Student: The target is a BON domain-containing protein from Sinorhizobium: MSDTSNIFHVFPKKTKKRSEEPDIETAVTQALSSTGALDASYVFVTADGAEVTLAGWVHTRREIATAIDIACSVSGVRAVRNELSLD

The starting minibinder is: NLPLSEAETREIRRENQRLLEQLARGEGLSPVEAVRRRVAIQKRFMRPAARRRLKQLFREFLQLLRQVVREVRARRRAAARGEAPAAANQ

Structure prediction before any mutation:
Amino acid sequence: MSDTSNIFHVFPKKTKKRSEEPDIETAVTQALSSTGALDASYVFVTADGAEVTLAGWVHTRREIATAIDIACSVSGVRAVRNELSLD
Amino acid sequence: NLPLSEAETREIRRENQRLLEQLARGEGLSPVEAVRRRVAIQKRFMRPAARRRLKQLFREFLQLLRQVVREVRARRRAAARGEAPAAANQ
């Protein structure tokens, strides 16, 4: 626990405008979860800078394409790497 | 023998735990590679009657994986904070 330097830990302006206020992983995860076009519970999202990797598995090639399109549309994402497998 | 057996379920959970522990210890396993290995396990056991249980176990793995990744990152941030600025002698 411990340090209550309130400005710094609660809302730092870690202003990566490209990354959005929430980090890219969170933003992509939320976008995938809200689409309804695929079941995001089987998708793992990780980011290295502005490059997002999608891993896990989906049911169809269309779902892969949809996941890539959604991730590409998220602010701050400059590249999407597809590691999704088809079931 | 169509559904996933209890022995198979236990084996998959053991493999899940092994991957998560390796990742938590920082021993050359990335989260993406952990997922890739877990998908390979899924494929070894995949059959129609096992599909539902396998999906459940995969979702369970991803939930734990996200938790472990979050914990590792938090630990690294705390260590960096305690070392980089100054005053963390207390």

Tutor: Every structure and change in binding discussed here is predicted, not measured.

Student: How do R36A, K43T and K55Y in the binder affect the favourability of binding?

Tutor: It is predicted to drop sharply. In helix 2, R36 forms a salt bridge with target E83, while K43 grazes target S85 and L86. In helix 3, K55 rests against target Y42 and W57. The variant cannot be placed reliably, so the cause is unclear.

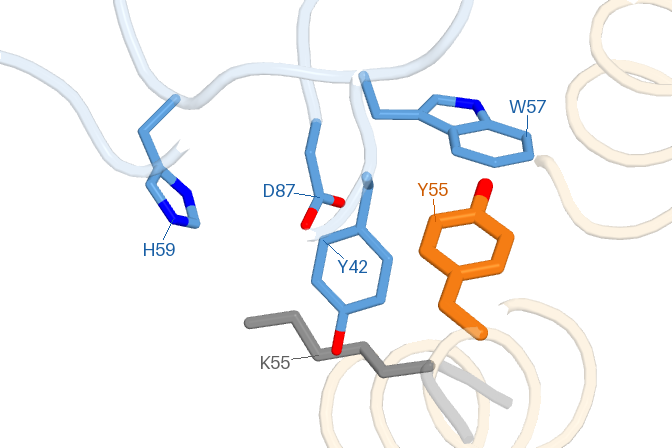
Binder K55Y beside target Y42, W57, H59 and D87, with the old side chain gray, the new one orange and target residues blue. In every panel, a dashed line is a polar contact in that particular model; the text goes by what most predictions agree on, which may be fewer bonds.

Student: Will the target be bound less tightly after R73Q and R81W?

Tutor: Yes, less tightly, the prediction says. Neutral glutamine loses R73's salt bridge to target E25, a plausible cause, while position 81 makes no lasting contact either way. Binder R51 and R59 also lose hydrogen bonds to target H59 and Y42, respectively.

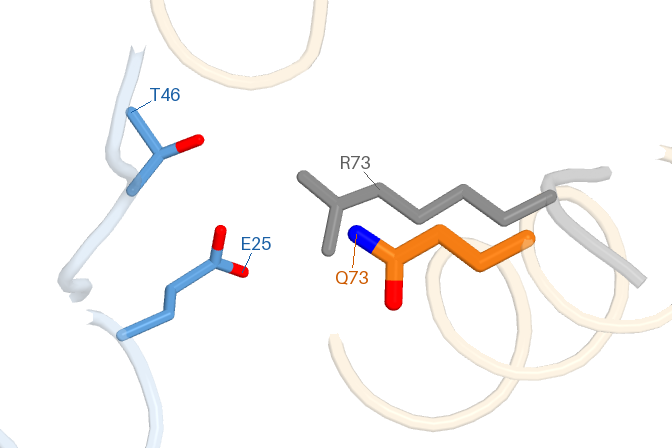
R73Q with target E25 and T46.

Student: Determine whether binding rises after R36Q and V68T.

Tutor: Yes, predicted binding rises, and this becomes the template. Q36 trades the salt bridge with target E83 for a hydrogen bond, so a charge seems unnecessary there. Position 68 stays off the target. The same R51 and R59 hydrogen bonds disappear, and the contacts do not reveal which substitution helps.

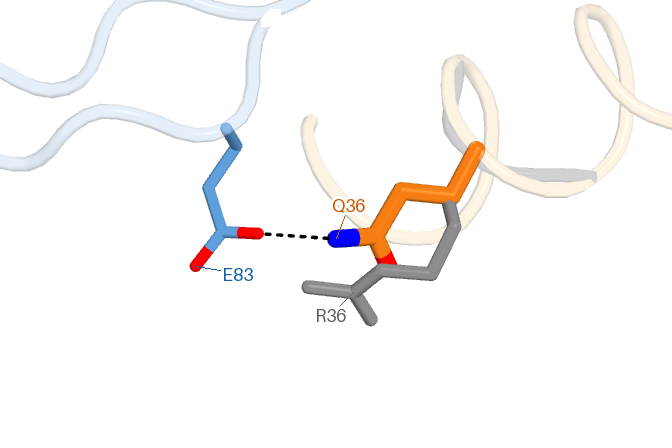
R36Q with target E83.

Student: How would you categorise V32Q, K55M and L62M?

Tutor: Strongly affinity-reducing in the prediction, with a different binding pose. Position 32 moves from target T53 and E83 to F44. Position 55 leaves target Y42, W57 and H59 for E83, and position 62 exchanges target Y42 for A55 while keeping F44. Any of these substitutions could drive the shift.

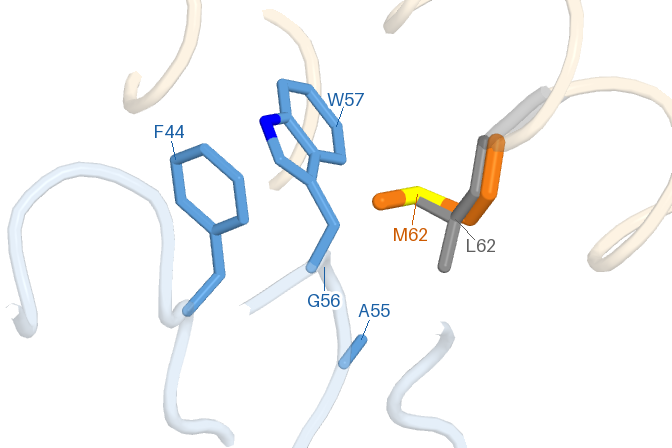
L62M near target F44, A55, G56 and W57, with the old binder laid onto the new pose.

Student: Does the variant with K55L, R59Y and R66A outperform the template?

Tutor: No, it is predicted to underperform badly. L55 keeps target Y42 but loses W57 and the hydrogen bond to H59. Y59 retains target Y42 but not S41, and A66 scarcely reaches target F44. The long original side chains probably cover these residues better.

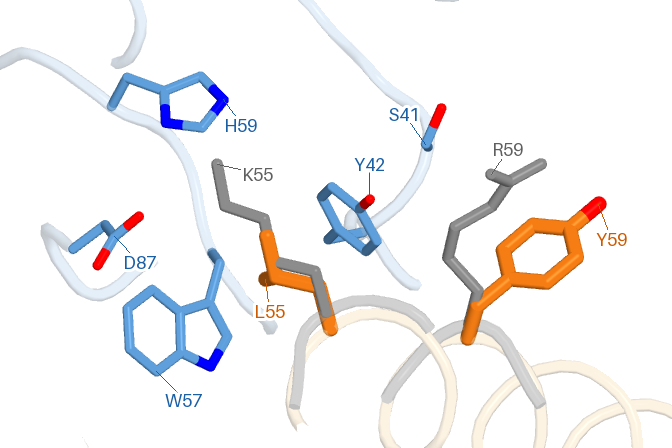
K55L and R59Y with target S41, Y42, W57, H59 and D87.

Student: What's the verdict on V39F, L62F and R66N?

Tutor: Unfavourable, with much weaker predicted binding and no dependable pose. In the template, V39 sits on target G56, L62 on Y42 and F44, and R66 on F44. Phenylalanines may crowd these close contacts, and asparagine may be too short.

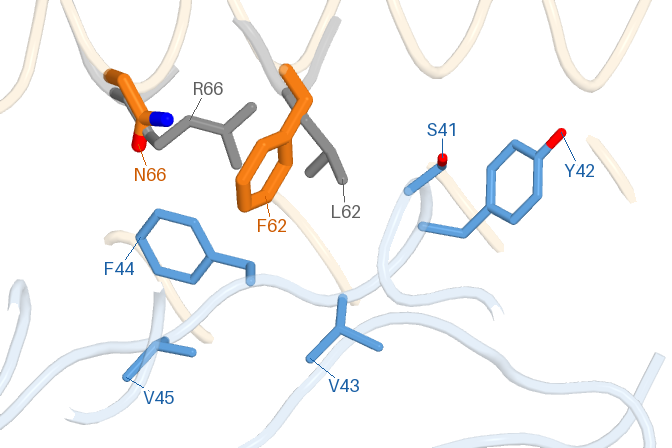
L62F and R66N near target Y42, V43 and F44, with the variant laid onto the earlier pose.

Student: What do R51A, R59M and R66I do to the favourability of binding?

Tutor: The computed favourability goes down steeply. A51 gives up a faint contact with target D87, M59 keeps target Y42 but loses S41, and I66 still meets target F44. Much of the packing survives, so losing the arginines' charge or hydrogen-bonding capacity may matter.

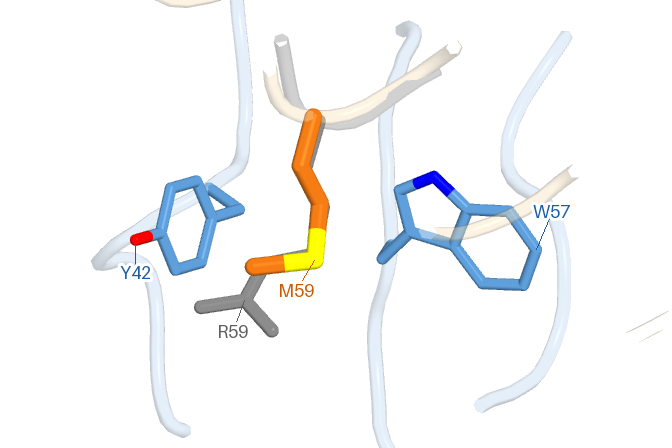
R59M near target Y42 and W57, with the old binder laid onto the new pose.

Student: Is the target held less tightly with K55Y and R59G?

Tutor: No, about equally tightly in the model, so the template stays. Y55 still lies against target Y42 and W57, and hydrogen-bonds to D87 instead of H59. Binder K43 also reaches target W57. These gains may offset G59, which loses target S41 and only brushes Y42. So K55Y can be tolerated, at least in this setting.

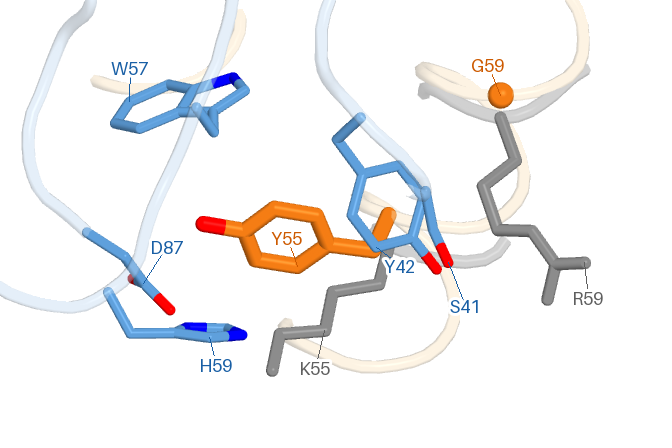
K55Y and R59G with target S41, Y42, W57, H59 and D87.

Student: Does binding rise after V32S and R73G?

Tutor: No, it is expected to fall a long way. Serine only skims target T53 and E83, where valine fits snugly. Glycine removes both the salt bridge to target E25 and a hydrogen bond to T46, and may loosen helix 3. Binder Q36 gains packing against target E83, but R59 slips off target S41.

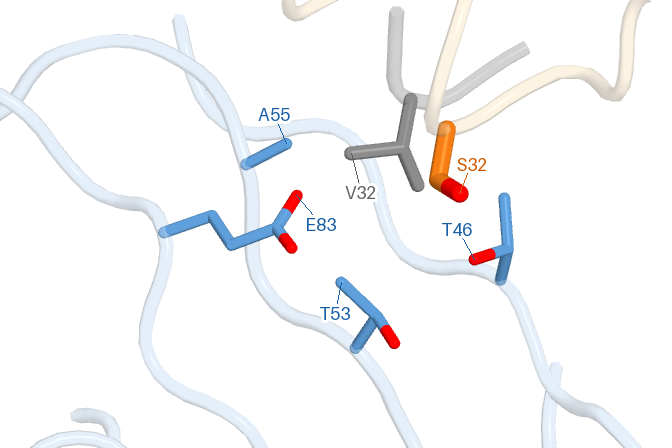
V32S with target T46, T53, A55 and E83.

Student: Which category fits F58I with R59Q?

Tutor: Predicted to be strongly affinity-reducing. F58 spans target Y42, G56 and W57, whereas isoleucine misses G56. Q59 keeps target Y42 but loses S41. Glycine has no side chain, so a broad ring may be needed to fill the space above G56, though F58I is not tested alone.

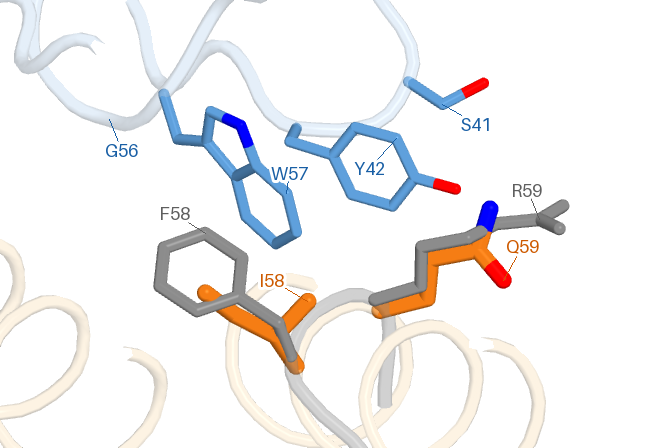
F58I and R59Q with target S41, Y42, G56 and W57.

Student: Does the combination of R18Q, L65F and E71R beat the template?

Tutor: No, it falls far short in predicted binding. Positions 18 and 71 stay clear of the target. F65 touches target F44 just as leucine does, while binder R59 loses target S41. The ring may fit awkwardly, but the contacts hardly explain so large a drop.

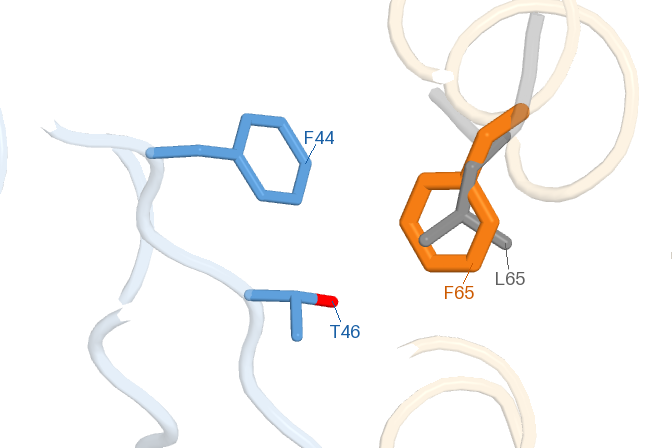
L65F near target F44 and T46, with the old binder laid onto the new pose.

Student: And the verdict on V39M, L65Y and R73H?

Tutor: Unfavourable: modelled binding is far weaker, and no trustworthy pose emerges. Larger side chains replace V39 over target G56 and L65 against F44, possibly crowding both. Histidine, shorter and mostly neutral, is also unlikely to reproduce R73's bonds to target E25 and T46.

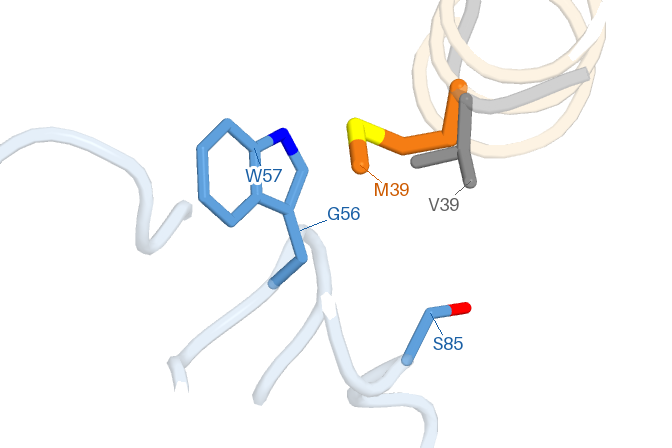
V39M near target G56, W57 and S85, with the variant laid onto the earlier pose.

Student: How is the favourability of binding affected by M46S and L62P?

Tutor: It plunges in the prediction, leaving the pose uncertain. M46, in a loop, only grazes target D87, but L62 nestles against target Y42 and F44. Proline is the likelier culprit, since it breaks backbone hydrogen bonding in the middle of helix 3.

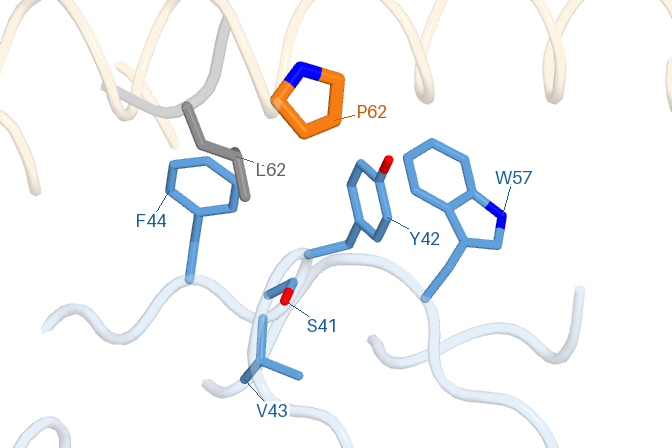
L62P with target Y42, V43, F44 and W57.

Student: Will binding be less tight after Q42A, F45Y and M46F?

Tutor: No, it is predicted to be tighter, and this becomes the template. A42 settles against target W57, which glutamine hardly touches, and F46 joins it there, whereas methionine only skims target D87. Position 45 remains off the target. Binder L54 now meets W57 too, K55 hydrogen-bonds to its backbone, and V39 gains target S85. Enclosing the tryptophan in nonpolar groups plausibly explains the gain, though no substitution is isolated.

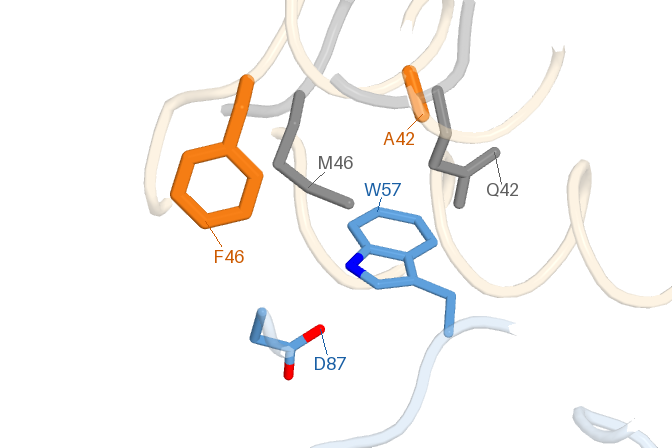
Q42A and M46F with target W57 and D87.

Student: Determine whether binding rises with K55I and R59L.

Tutor: No, computed binding falls heavily, with no reliable pose. Besides their packing, K55 bonds to the target's W57 backbone and D87, and R59 to target S41. Isoleucine and leucine side chains cannot form those polar bonds, which may explain the loss.

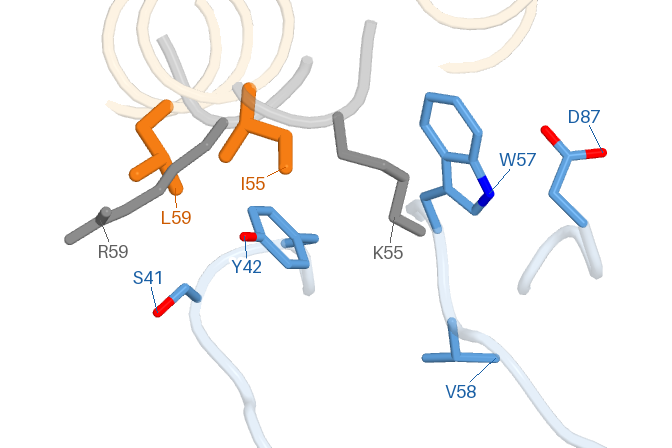
K55I and R59L with target S41, Y42, W57, V58 and D87.

Student: Categorise R52P and R70A.

Tutor: Affinity-neutral, as predicted, so the template stays. Neither position engages the target before or after. Proline is probably tolerated because position 52 lies near the start of helix 3, where it disrupts less than at 62.

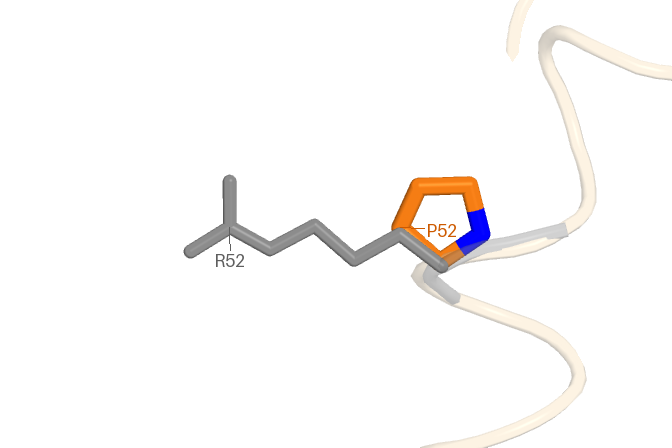
R52P, with no target residue close enough to draw.

Student: Does the variant with Q67R and R70A outperform the template?

Tutor: No, they are expected to perform alike. Both helix 3 positions lack a lasting target contact with either side chain, which fits the unchanged result.

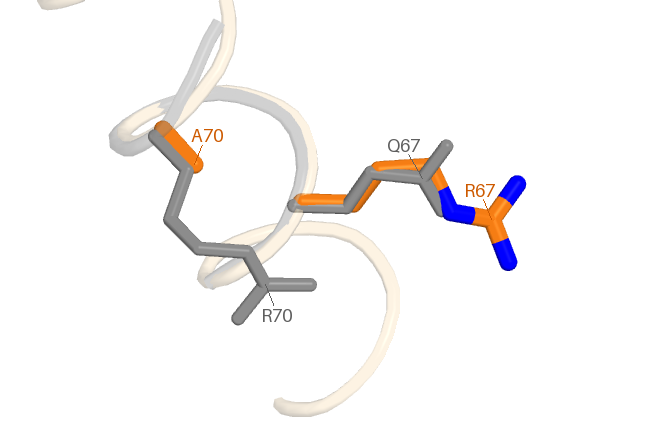
Q67R and R70A, with no target residue close enough to draw.

Student: Which design is best overall?

Tutor: The template carrying R36Q, Q42A, F45Y, M46F and V68T, with a confidently modelled interface and better predicted binding than the start: NLPLSEAETREIRRENQRLLEQLARGEGLSPVEAVQRRVAIAKRYFRPAARRRLKQLFREFLQLLRQTVREVRARRRAAARGEAPAAANQ

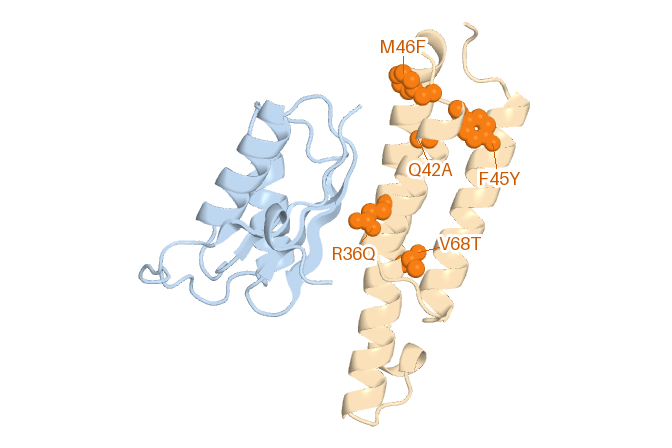
The final complex, with the target pale blue, the binder pale orange and side chains that differ from the start as orange spheres.

Student: What does this target want from a binder?

Tutor: The predictions favour close nonpolar packing around target Y42, F44 and W57. Binder P31, V35, L62, L65 and the long chain of R66 cover F44, while compact V32 fits against target T53 and E83. Binder V39, small A42, aromatic F46 and L54 surround W57, and F58's ring spans target Y42, G56 and W57.

They also favour polar partners: binder Q36 for target E83, R73 for E25 and T46, R51 for H59 and D87, and R59 for S41. Position 55 seems to need both packing and hydrogen bonding, from lysine or perhaps tyrosine; with tyrosine there, R59 can be spared.

Though inferred from combined substitutions, the things to avoid are extra bulk at binder positions 39, 62 and 65, a polar residue at 32, an aliphatic residue at 55, replacing F58, R66 or R73, and proline in the middle of helix 3.